Engineer: Which surface does the binder cover? The target is the immunity protein Imm1 of a predicted polymorphic toxin system from Kutzneria, possibly just one domain of it, and the binder is a nanobody.

Target: MILNAVVDGQWRHARTPAEVSALLDQLVFGADPRRPSDLLLTEAPFDDFSDEQPAQVCRVAANPDAGFGALLWYLNDADSGFSVSYNPNPPLDDPWLASDPDTARYHDRFTAIPLDQTRAALQEFVAGGGTRPSNIQWVAGDFYGRITQVLAPTSSVHAA

Starting nanobody: QVQLVESGGGLVQAGGSLRLSCAASGFTFILYPRYWYRQAPGKEREWVAAIIWISGSTEYADSVKGRFTISRDNAKNTVYLQMNSLKPEDTAVYYCYVEPHLGYWGQGTQVTVSA

This is the structural model for those sequences.
Amino acid sequence: MILNAVVDGQWRHARTPAEVSALLDQLVFGADPRRPSDLLLTEAPFDDFSDEQPAQVCRVAANPDAGFGALLWYLNDADSGFSVSYNPNPPLDDPWLASDPDTARYHDRFTAIPLDQTRAALQEFVAGGGTRPSNIQWVAGDFYGRITQVLAPTSSVHAA
Amino acid sequence: QVQLVESGGGLVQAGGSLRLSCAASGFTFILYPRYWYRQAPGKEREWVAAIIWISGSTEYADSVKGRFTISRDNAKNTVYLQMNSLKPEDTAVYYCYVEPHLGYWGQGTQVTVSA
Repeated sequence: MILNAVVDGQWRHARTPAEVSALLDQLVFGADPRRPSDLLLTEAPFDDFSDEQPAQVCRVAANPDAGFGALLWYLNDADSGFSVSYNPNPPLDDPWLASDPDTARYHDRFTAIPLDQTRAALQEFVAGGGTRPSNIQWVAGDFYGRITQVLAPTSSVHAA
Repeated sequence: QVQLVESGGGLVQAGGSLRLSCAASGFTFILYPRYWYRQAPGKEREWVAAIIWISGSTEYADSVKGRFTISRDNAKNTVYLQMNSLKPEDTAVYYCYVEPHLGYWGQGTQVTVSA
């Protein structure tokens, strides 16, 4: 499997553990908060002209200056819905993590998780072959980073 | 290569309707939202509507919400913009846009709404 992601308007491909680590560090700690990136795992290098259909997509928005990121995870399946990262104790100042800069949409502030947890979740996404990372909390959401799940006041914060 | 071809523009009186089409050709667009943008003379290009291809969910700019409807035909790889209750301020060149990371624009179709 090859990790594919966009950096500075270009597809990048990572094969070795060192290449994966460097790309993930750049996507999180070197991020432009206005430009989310899709992470795809494929057999061949992926670009805009590829015929291969990745089974899952993970999308990251990160703000290194604020110290937070947000994740979107979904299956390549019209009926499966979207998962968004969840932090029951979000930063007081909204980090304004863009979900789609073209529509001026931003992740719900309750999707903002610490940058180190963002990085660790992306590592698990790659190591798990695209499965949804288990080292952070998730709730149902939409493509634009809105939370669509009805959340219980206290039990969902502490659920295992 | 990706090509986006808009059609369906024209001259219409205020209160009228038009339906724009954007036919796409090239590789798979399942991961990429489709957008309509517009640009009035002397103004910056502005976003109008979006559709998430995989889910079919839609979003609209506040200025067109309730009057415009974006839709798709997967078999024809075509996105549509139904424009109802048109106003003179809707006069613009309308562009189809796909934002993967290379960004693909159509050439545009003129819509003119007379008072």

Analyst: It covers mostly loops, with a few strand residues. Numbering each chain sequentially, without an antibody scheme, the target offers acidic spots at Asp48, Asp100 and Asp102, basic ones at Arg105 and Arg146, and aromatic surface at Trp11, Phe143 and Tyr144. All structures and outcomes here come from computation, not experiment.

Engineer: What does Tyr32Trp + Glu59Gln + Tyr104Leu do to the nanobody?

Analyst: It ranks far lower than the start, and no reliable pose emerges. Binder Tyr32 in CDR1 and Tyr104 in CDR3 both hydrogen-bond to target Asp48, while Glu59 in CDR2 forms salt bridges with target Arg105 and Arg146. The swaps remove both hydroxyls and the charge together, so none can be blamed alone.

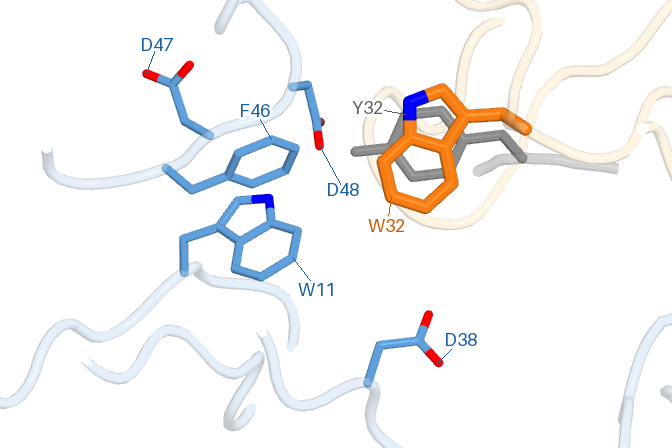
Tyr32Trp laid onto the earlier pose near target Trp11, Phe46 and Asp48, with the old side chain gray, the new one orange and target residues blue. These views use one predicted model apiece and draw its polar contacts as dashes; the text goes by what most predictions agree on, which may be fewer bonds.

Engineer: And Pro100Leu, in CDR3?

Analyst: This candidate comes out ahead in the prediction and becomes the best design so far. Both residues rest against target Asp48. Leucine may fit that surface more closely or free the backbone from proline's constraint, but the contacts don't settle why.

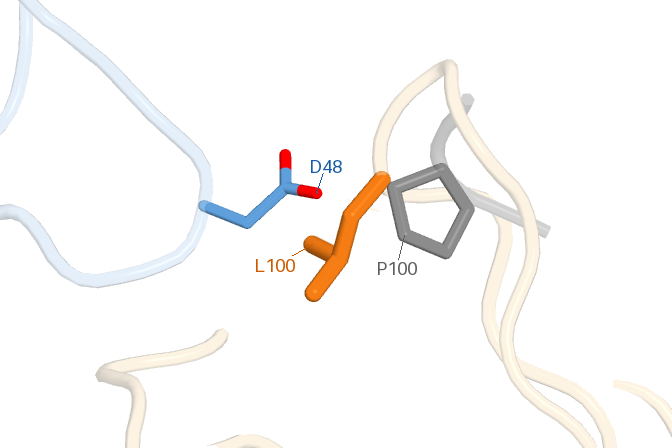
Pro100Leu beside target Asp48.

Engineer: With Leu100 in place, how does Tyr35His + Leu100His + Tyr104Val fare?

Analyst: It ranks far worse. In CDR1, Tyr35 hydrogen-bonds to target Asp100 and lies against Asp102 and Thr103, whereas the shorter histidine only grazes Tyr144. Binder His100 gains a hydrogen bond to target Asp48, but Val104 loses one. The pose shifts, plausibly because both tyrosine supports are gone.

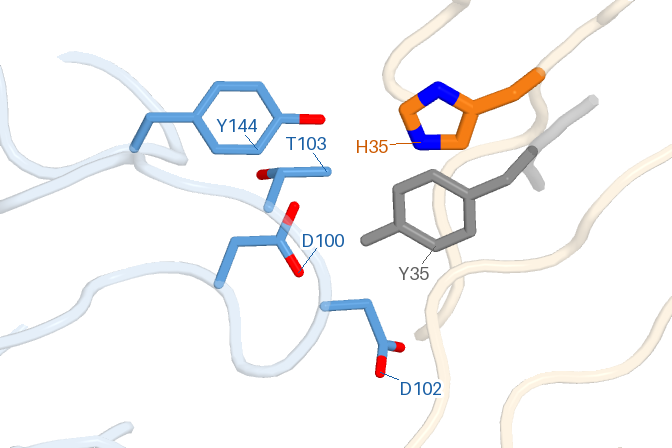
Tyr35His with target Asp100, Asp102, Thr103 and Tyr144.

Engineer: What about Ile30Arg + Ile52Leu + Glu99Arg?

Analyst: It ranks higher and is now the best design so far. In CDR3, Glu99 pairs with target Arg35 but sits near the like charges of Asp100 and Asp102. Arg99 instead forms a salt bridge with Asp102, to which binder Tyr97 also gains a hydrogen bond. Arg30 only brushes target Asn76, where isoleucine packed, and Leu52 keeps Phe143 but leaves Tyr144. Relieving repulsion is an appealing explanation, though the three swaps arrive together.

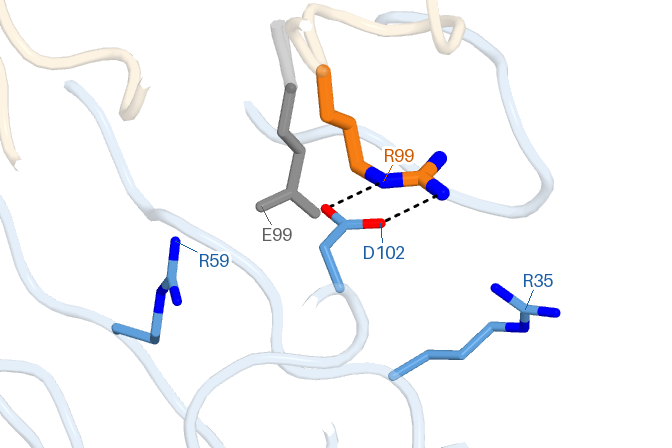
Glu99Arg among target Arg35, Arg59 and Asp102.

Engineer: Carrying those forward, what comes of Arg30His + Arg99His + Leu100Tyr?

Analyst: By the model, it is far less likely to bind, and its placement is uncertain. Histidine is shorter than arginine and mostly neutral, so binder position 99 probably loses its salt bridge to target Asp102. Tyr100 also brings a bulky ring to where leucine meets target Asp48.

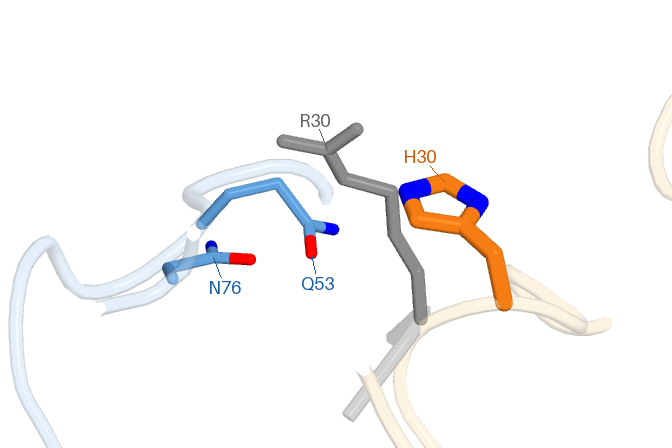
Arg30His laid onto the earlier pose beside target Gln53 and Asn76.

Engineer: How about Leu100Ile alone?

Analyst: It is computed to be strongly unfavorable. Isoleucine still lies against target Asp48, so the contacts offer no explanation. Its branch sits closer to the backbone, which may disturb CDR3. Size and hydrophobicity alone evidently don't suffice here.

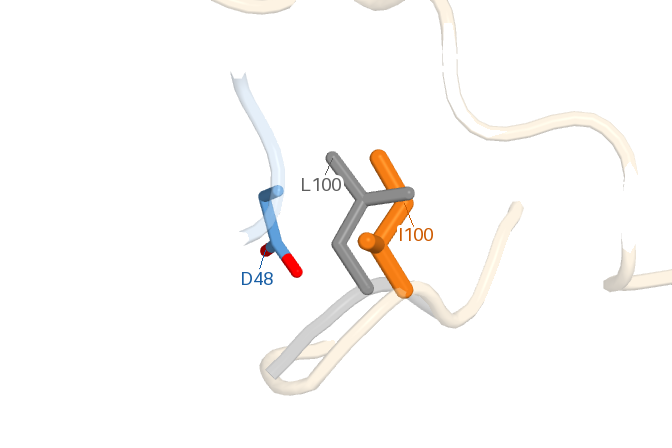
Leu100Ile next to target Asp48.

Engineer: And Ile54Ser, in CDR2?

Analyst: It ranks about the same, so Ile54 stays. Isoleucine touches target Ala78, while serine finds no lasting partner. That small hydrophobic contact seems to contribute little.

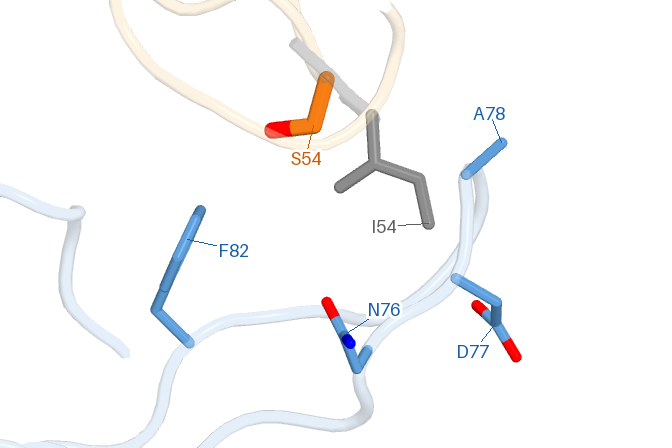
Ile54Ser near target Asn76, Asp77, Ala78 and Phe82.

Engineer: What happens with Leu31Phe + Arg99Glu + Leu100Gly?

Analyst: It falls far behind in the prediction, with no dependable pose. Binder Leu31 only skims target Tyr74 and Asn76, so it has little contact to lose. Glu99 returns a negative charge to the vicinity of target Asp102, and Gly100 removes the side chain meeting Asp48. Either could be costly, as could phenylalanine's bulk.

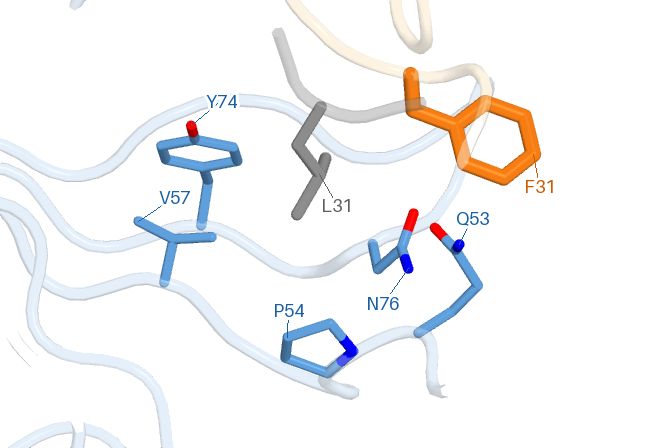
Leu31Phe laid onto the earlier pose near target Val57, Tyr74 and Asn76.

Engineer: And Leu31Phe + Leu52Val + Ile54Ala?

Analyst: This one ranks lower. Phe31 settles against target Asn76, Val52 touches Tyr144 as well as Phe143, and Ala54 keeps only a faint contact with Ala78 and Asp79. The new contacts bring no net benefit, and the cause of the drop is unclear.

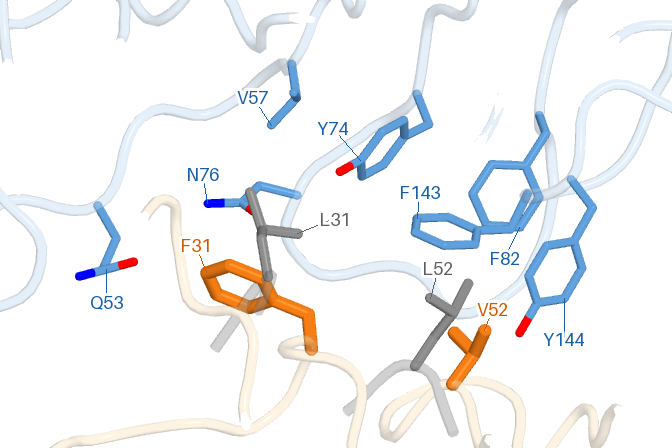
Leu31Phe and Leu52Val with target Tyr74, Asn76, Phe143 and Tyr144.

Engineer: How does Leu52Phe + Ile54Ala + His101Phe do?

Analyst: It ranks far worse. In CDR3, His101 lies against target Trp11 and hydrogen-bonds to Asp48 through both side chain and backbone. Phe101 reaches further, to target Asp38, Leu40, Phe46 and Val57, but cannot make the side-chain bond. Meanwhile Phe52 trades target Phe143 for Tyr144, Ala54 moves to Asp79, and binder Tyr60 loses its backbone bond to target Arg105. The extra nonpolar contact apparently cannot cover these losses.

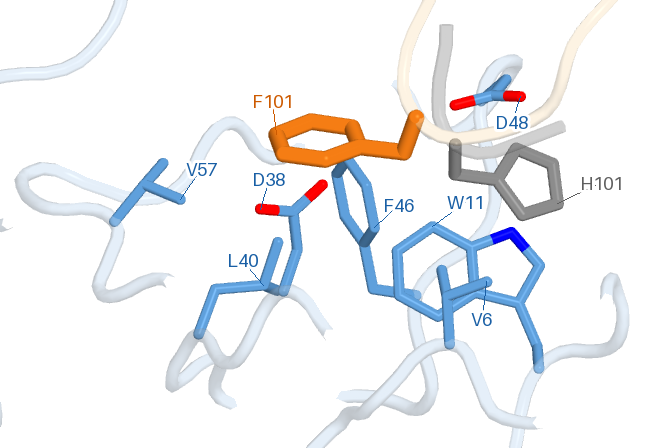
His101Phe, with the old binder laid onto the new pose, among target Trp11, Leu40, Phe46 and Asp48.

Engineer: What does Leu100Lys do?

Analyst: The model makes it much less likely to bind and cannot place it with confidence. A positive charge beside target Asp48 looks complementary, but leucine's contribution there seems to be a matter of shape, which a long, flexible lysine may not reproduce.

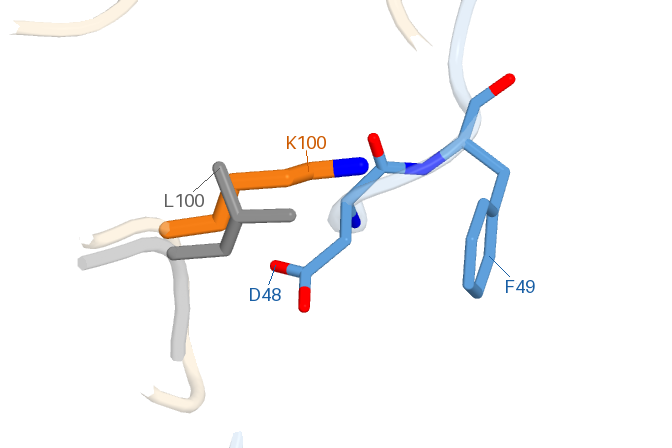
Leu100Lys laid onto the earlier pose by target Asp48 and Phe49.

Engineer: And Leu31Ile + Glu59Asp + Tyr104Asp?

Analyst: It ranks much lower. Ile31 gains contact with target Val57 and a backbone bond to Tyr74, and Asp59 keeps both salt bridges. However, the pose shifts and binder Tyr60 loses its bond to target Arg105. The shorter acid may pull the binder out of position, or Asp104 may be repelled by target Asp48, which Tyr104 lightly touches.

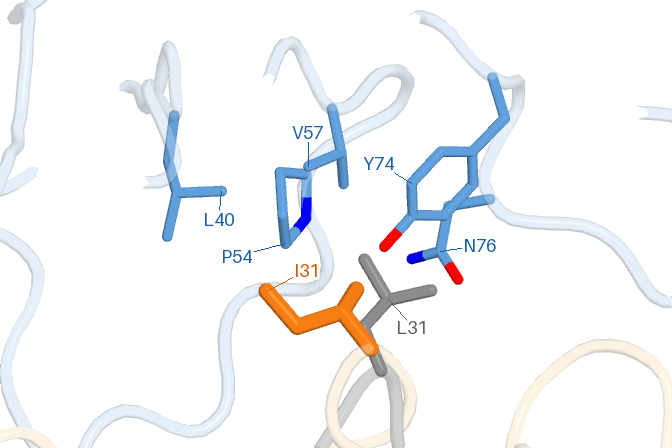
Leu31Ile near target Val57, Tyr74 and Asn76.

Engineer: What about Tyr32Asn + Tyr97Phe + Arg99Lys?

Analyst: It comes out level in the prediction and isn't kept. Lys99 preserves the salt bridge to target Asp102. Phe97 still leans on that aspartate without its hydrogen bond, while framework Tyr37 regains one. Asn32 gives up only a marginal contact with target Phe46. This suggests that either positive side chain can serve at binder position 99.

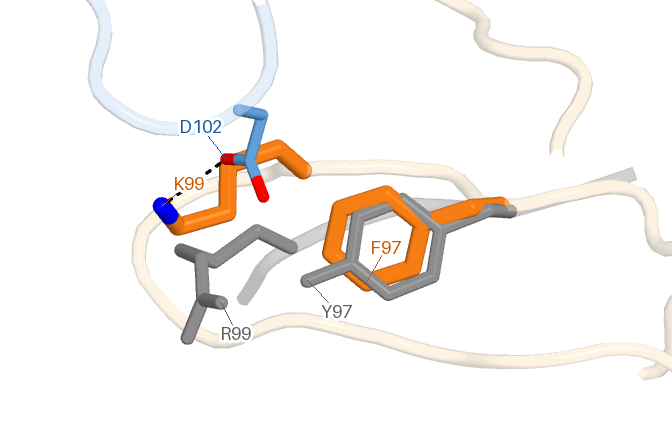
Arg99Lys and Tyr97Phe beside target Asp102.

Engineer: How does Pro33Leu + Ile54Ser + His101Phe compare?

Analyst: It is computed to be unfavorable. Leu33 in CDR1 keeps proline's contact with target Phe143, and Ser54, neutral on its own, just grazes Asp79. Phe101 again spreads over nonpolar surface while giving up the side-chain bond to target Asp48. That lost bond is a recurring suspect, though Leu33 could also contribute.

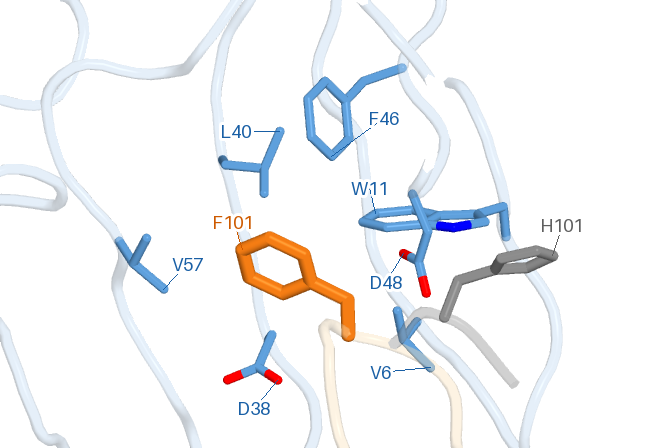
His101Phe, with the old binder laid onto the new pose, near target Trp11, Phe46, Asp48 and Val57.

Engineer: And Gly26Pro + Thr28Asn + Tyr97Phe?

Analyst: Its rank is essentially unchanged, so the best design so far stands. In CDR1, Pro26 drops a faint contact with target Phe49, and position 28 has no stable partner either way. Phe97 loses the hydrogen bond to target Asp102, while CDR2 picks up contacts with Asp79. The hydroxyl seems dispensable, or at least replaceable.

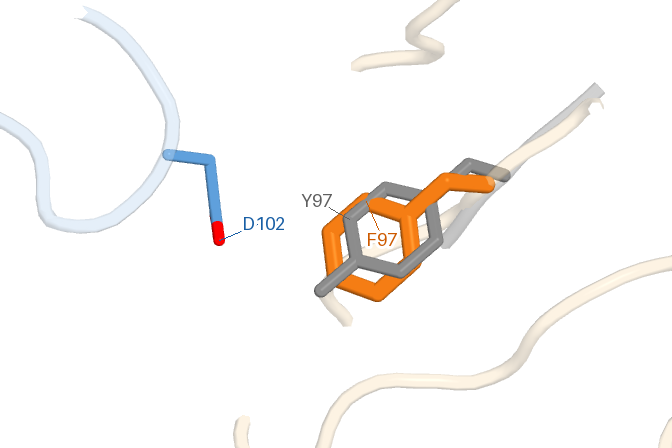
Tyr97Phe against target Asp102.

Engineer: What comes of Leu52Ile + Arg99Glu + Leu100Pro?

Analyst: It ranks worse. This is the starting nanobody with only Arg30 retained. Ile52 recovers target Tyr144, but Glu99 hardly reaches Asp102, binder Tyr97 loses hold of it too, and Pro100 makes no consistent contact. Arg30 alone therefore cannot sustain the gains.

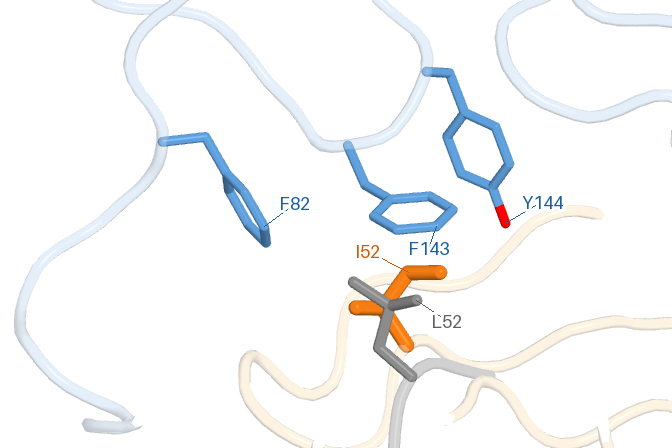
Leu52Ile with target Phe82, Phe143 and Tyr144.

Engineer: How about Phe29Leu + Ile54Leu + Ser55Pro?

Analyst: It lands far behind in the prediction. Leu54 meets target Phe82 in place of Ala78, and binder positions 29 and 55 have no steady partner before or after. The contacts don't account for such a drop. Proline may distort CDR2, or Phe29 may support CDR1 from within.

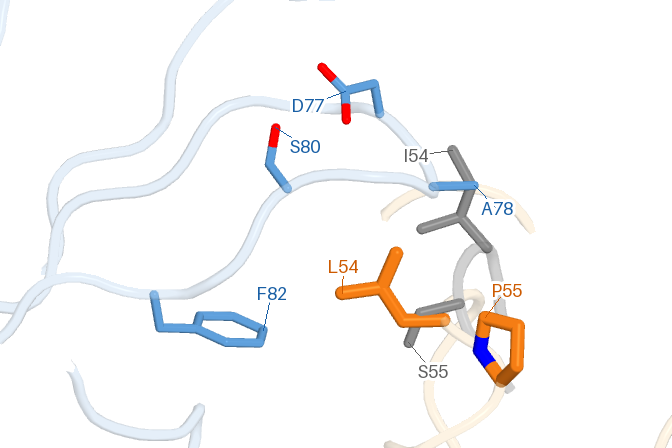
Ile54Leu and Ser55Pro, with the old binder laid onto the new pose, near target Asp77, Ala78 and Phe82.

Engineer: And Ser55Asp + Leu100Arg + His101Lys?

Analyst: It ranks far lower. Arg100 adds a salt bridge and a hydrogen bond to target Asp48. Lys101 stretches along target Val6, Gly9, Gln10 and Trp11, keeping the backbone bond to Asp48 but losing the side-chain one, and Asp55 brushes Ala78 and Phe82. As with Lys100, charge seems a poor substitute for fit, though these swaps aren't separated.

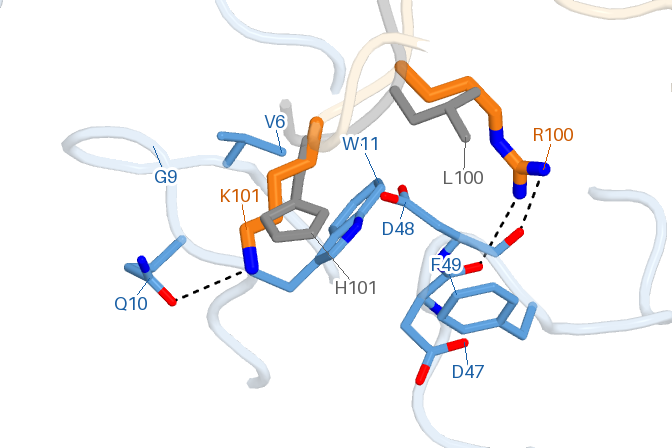
His101Lys and Leu100Arg with target Val6, Trp11 and Asp48.

Engineer: Which design is best overall?

Analyst: The one carrying Ile30Arg + Ile52Leu + Glu99Arg + Pro100Leu. It ranks far higher than the start, with a moderately confident predicted interface.

Final nanobody: QVQLVESGGGLVQAGGSLRLSCAASGFTFRLYPRYWYRQAPGKEREWVAAILWISGSTEYADSVKGRFTISRDNAKNTVYLQMNSLKPEDTAVYYCYVRLHLGYWGQGTQVTVSA

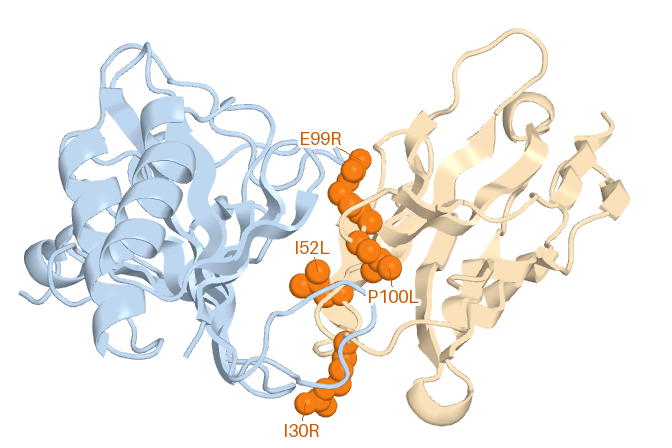
The whole final complex, with the target pale blue, the binder pale orange and the side chains that differ from the start as orange spheres.

Engineer: So what does this target want from a binder?

Analyst: At target Asp48 and Trp11, the predictions favor leucine at binder position 100, the only gain traced to a single swap, beside a histidine at 101 that both packs and hydrogen-bonds. At target Asp100 and Asp102, they favor a positive side chain at binder 99, supported by Tyr35 and Tyr37. Binder Glu59 pairs with target Arg105 and Arg146, helped by Trp47 and the Tyr60 backbone, while binder Pro33 and Leu52 cover target Phe143. The evidence for those positions comes from combined swaps or contacts alone. Serine at binder 54 and phenylalanine at 97 appear tolerated.

The predictions argue against isoleucine or lysine at binder 100 and, less directly, against an acid at 99, proline at 55, or trading the hydrogen bond of His101 for more nonpolar contact.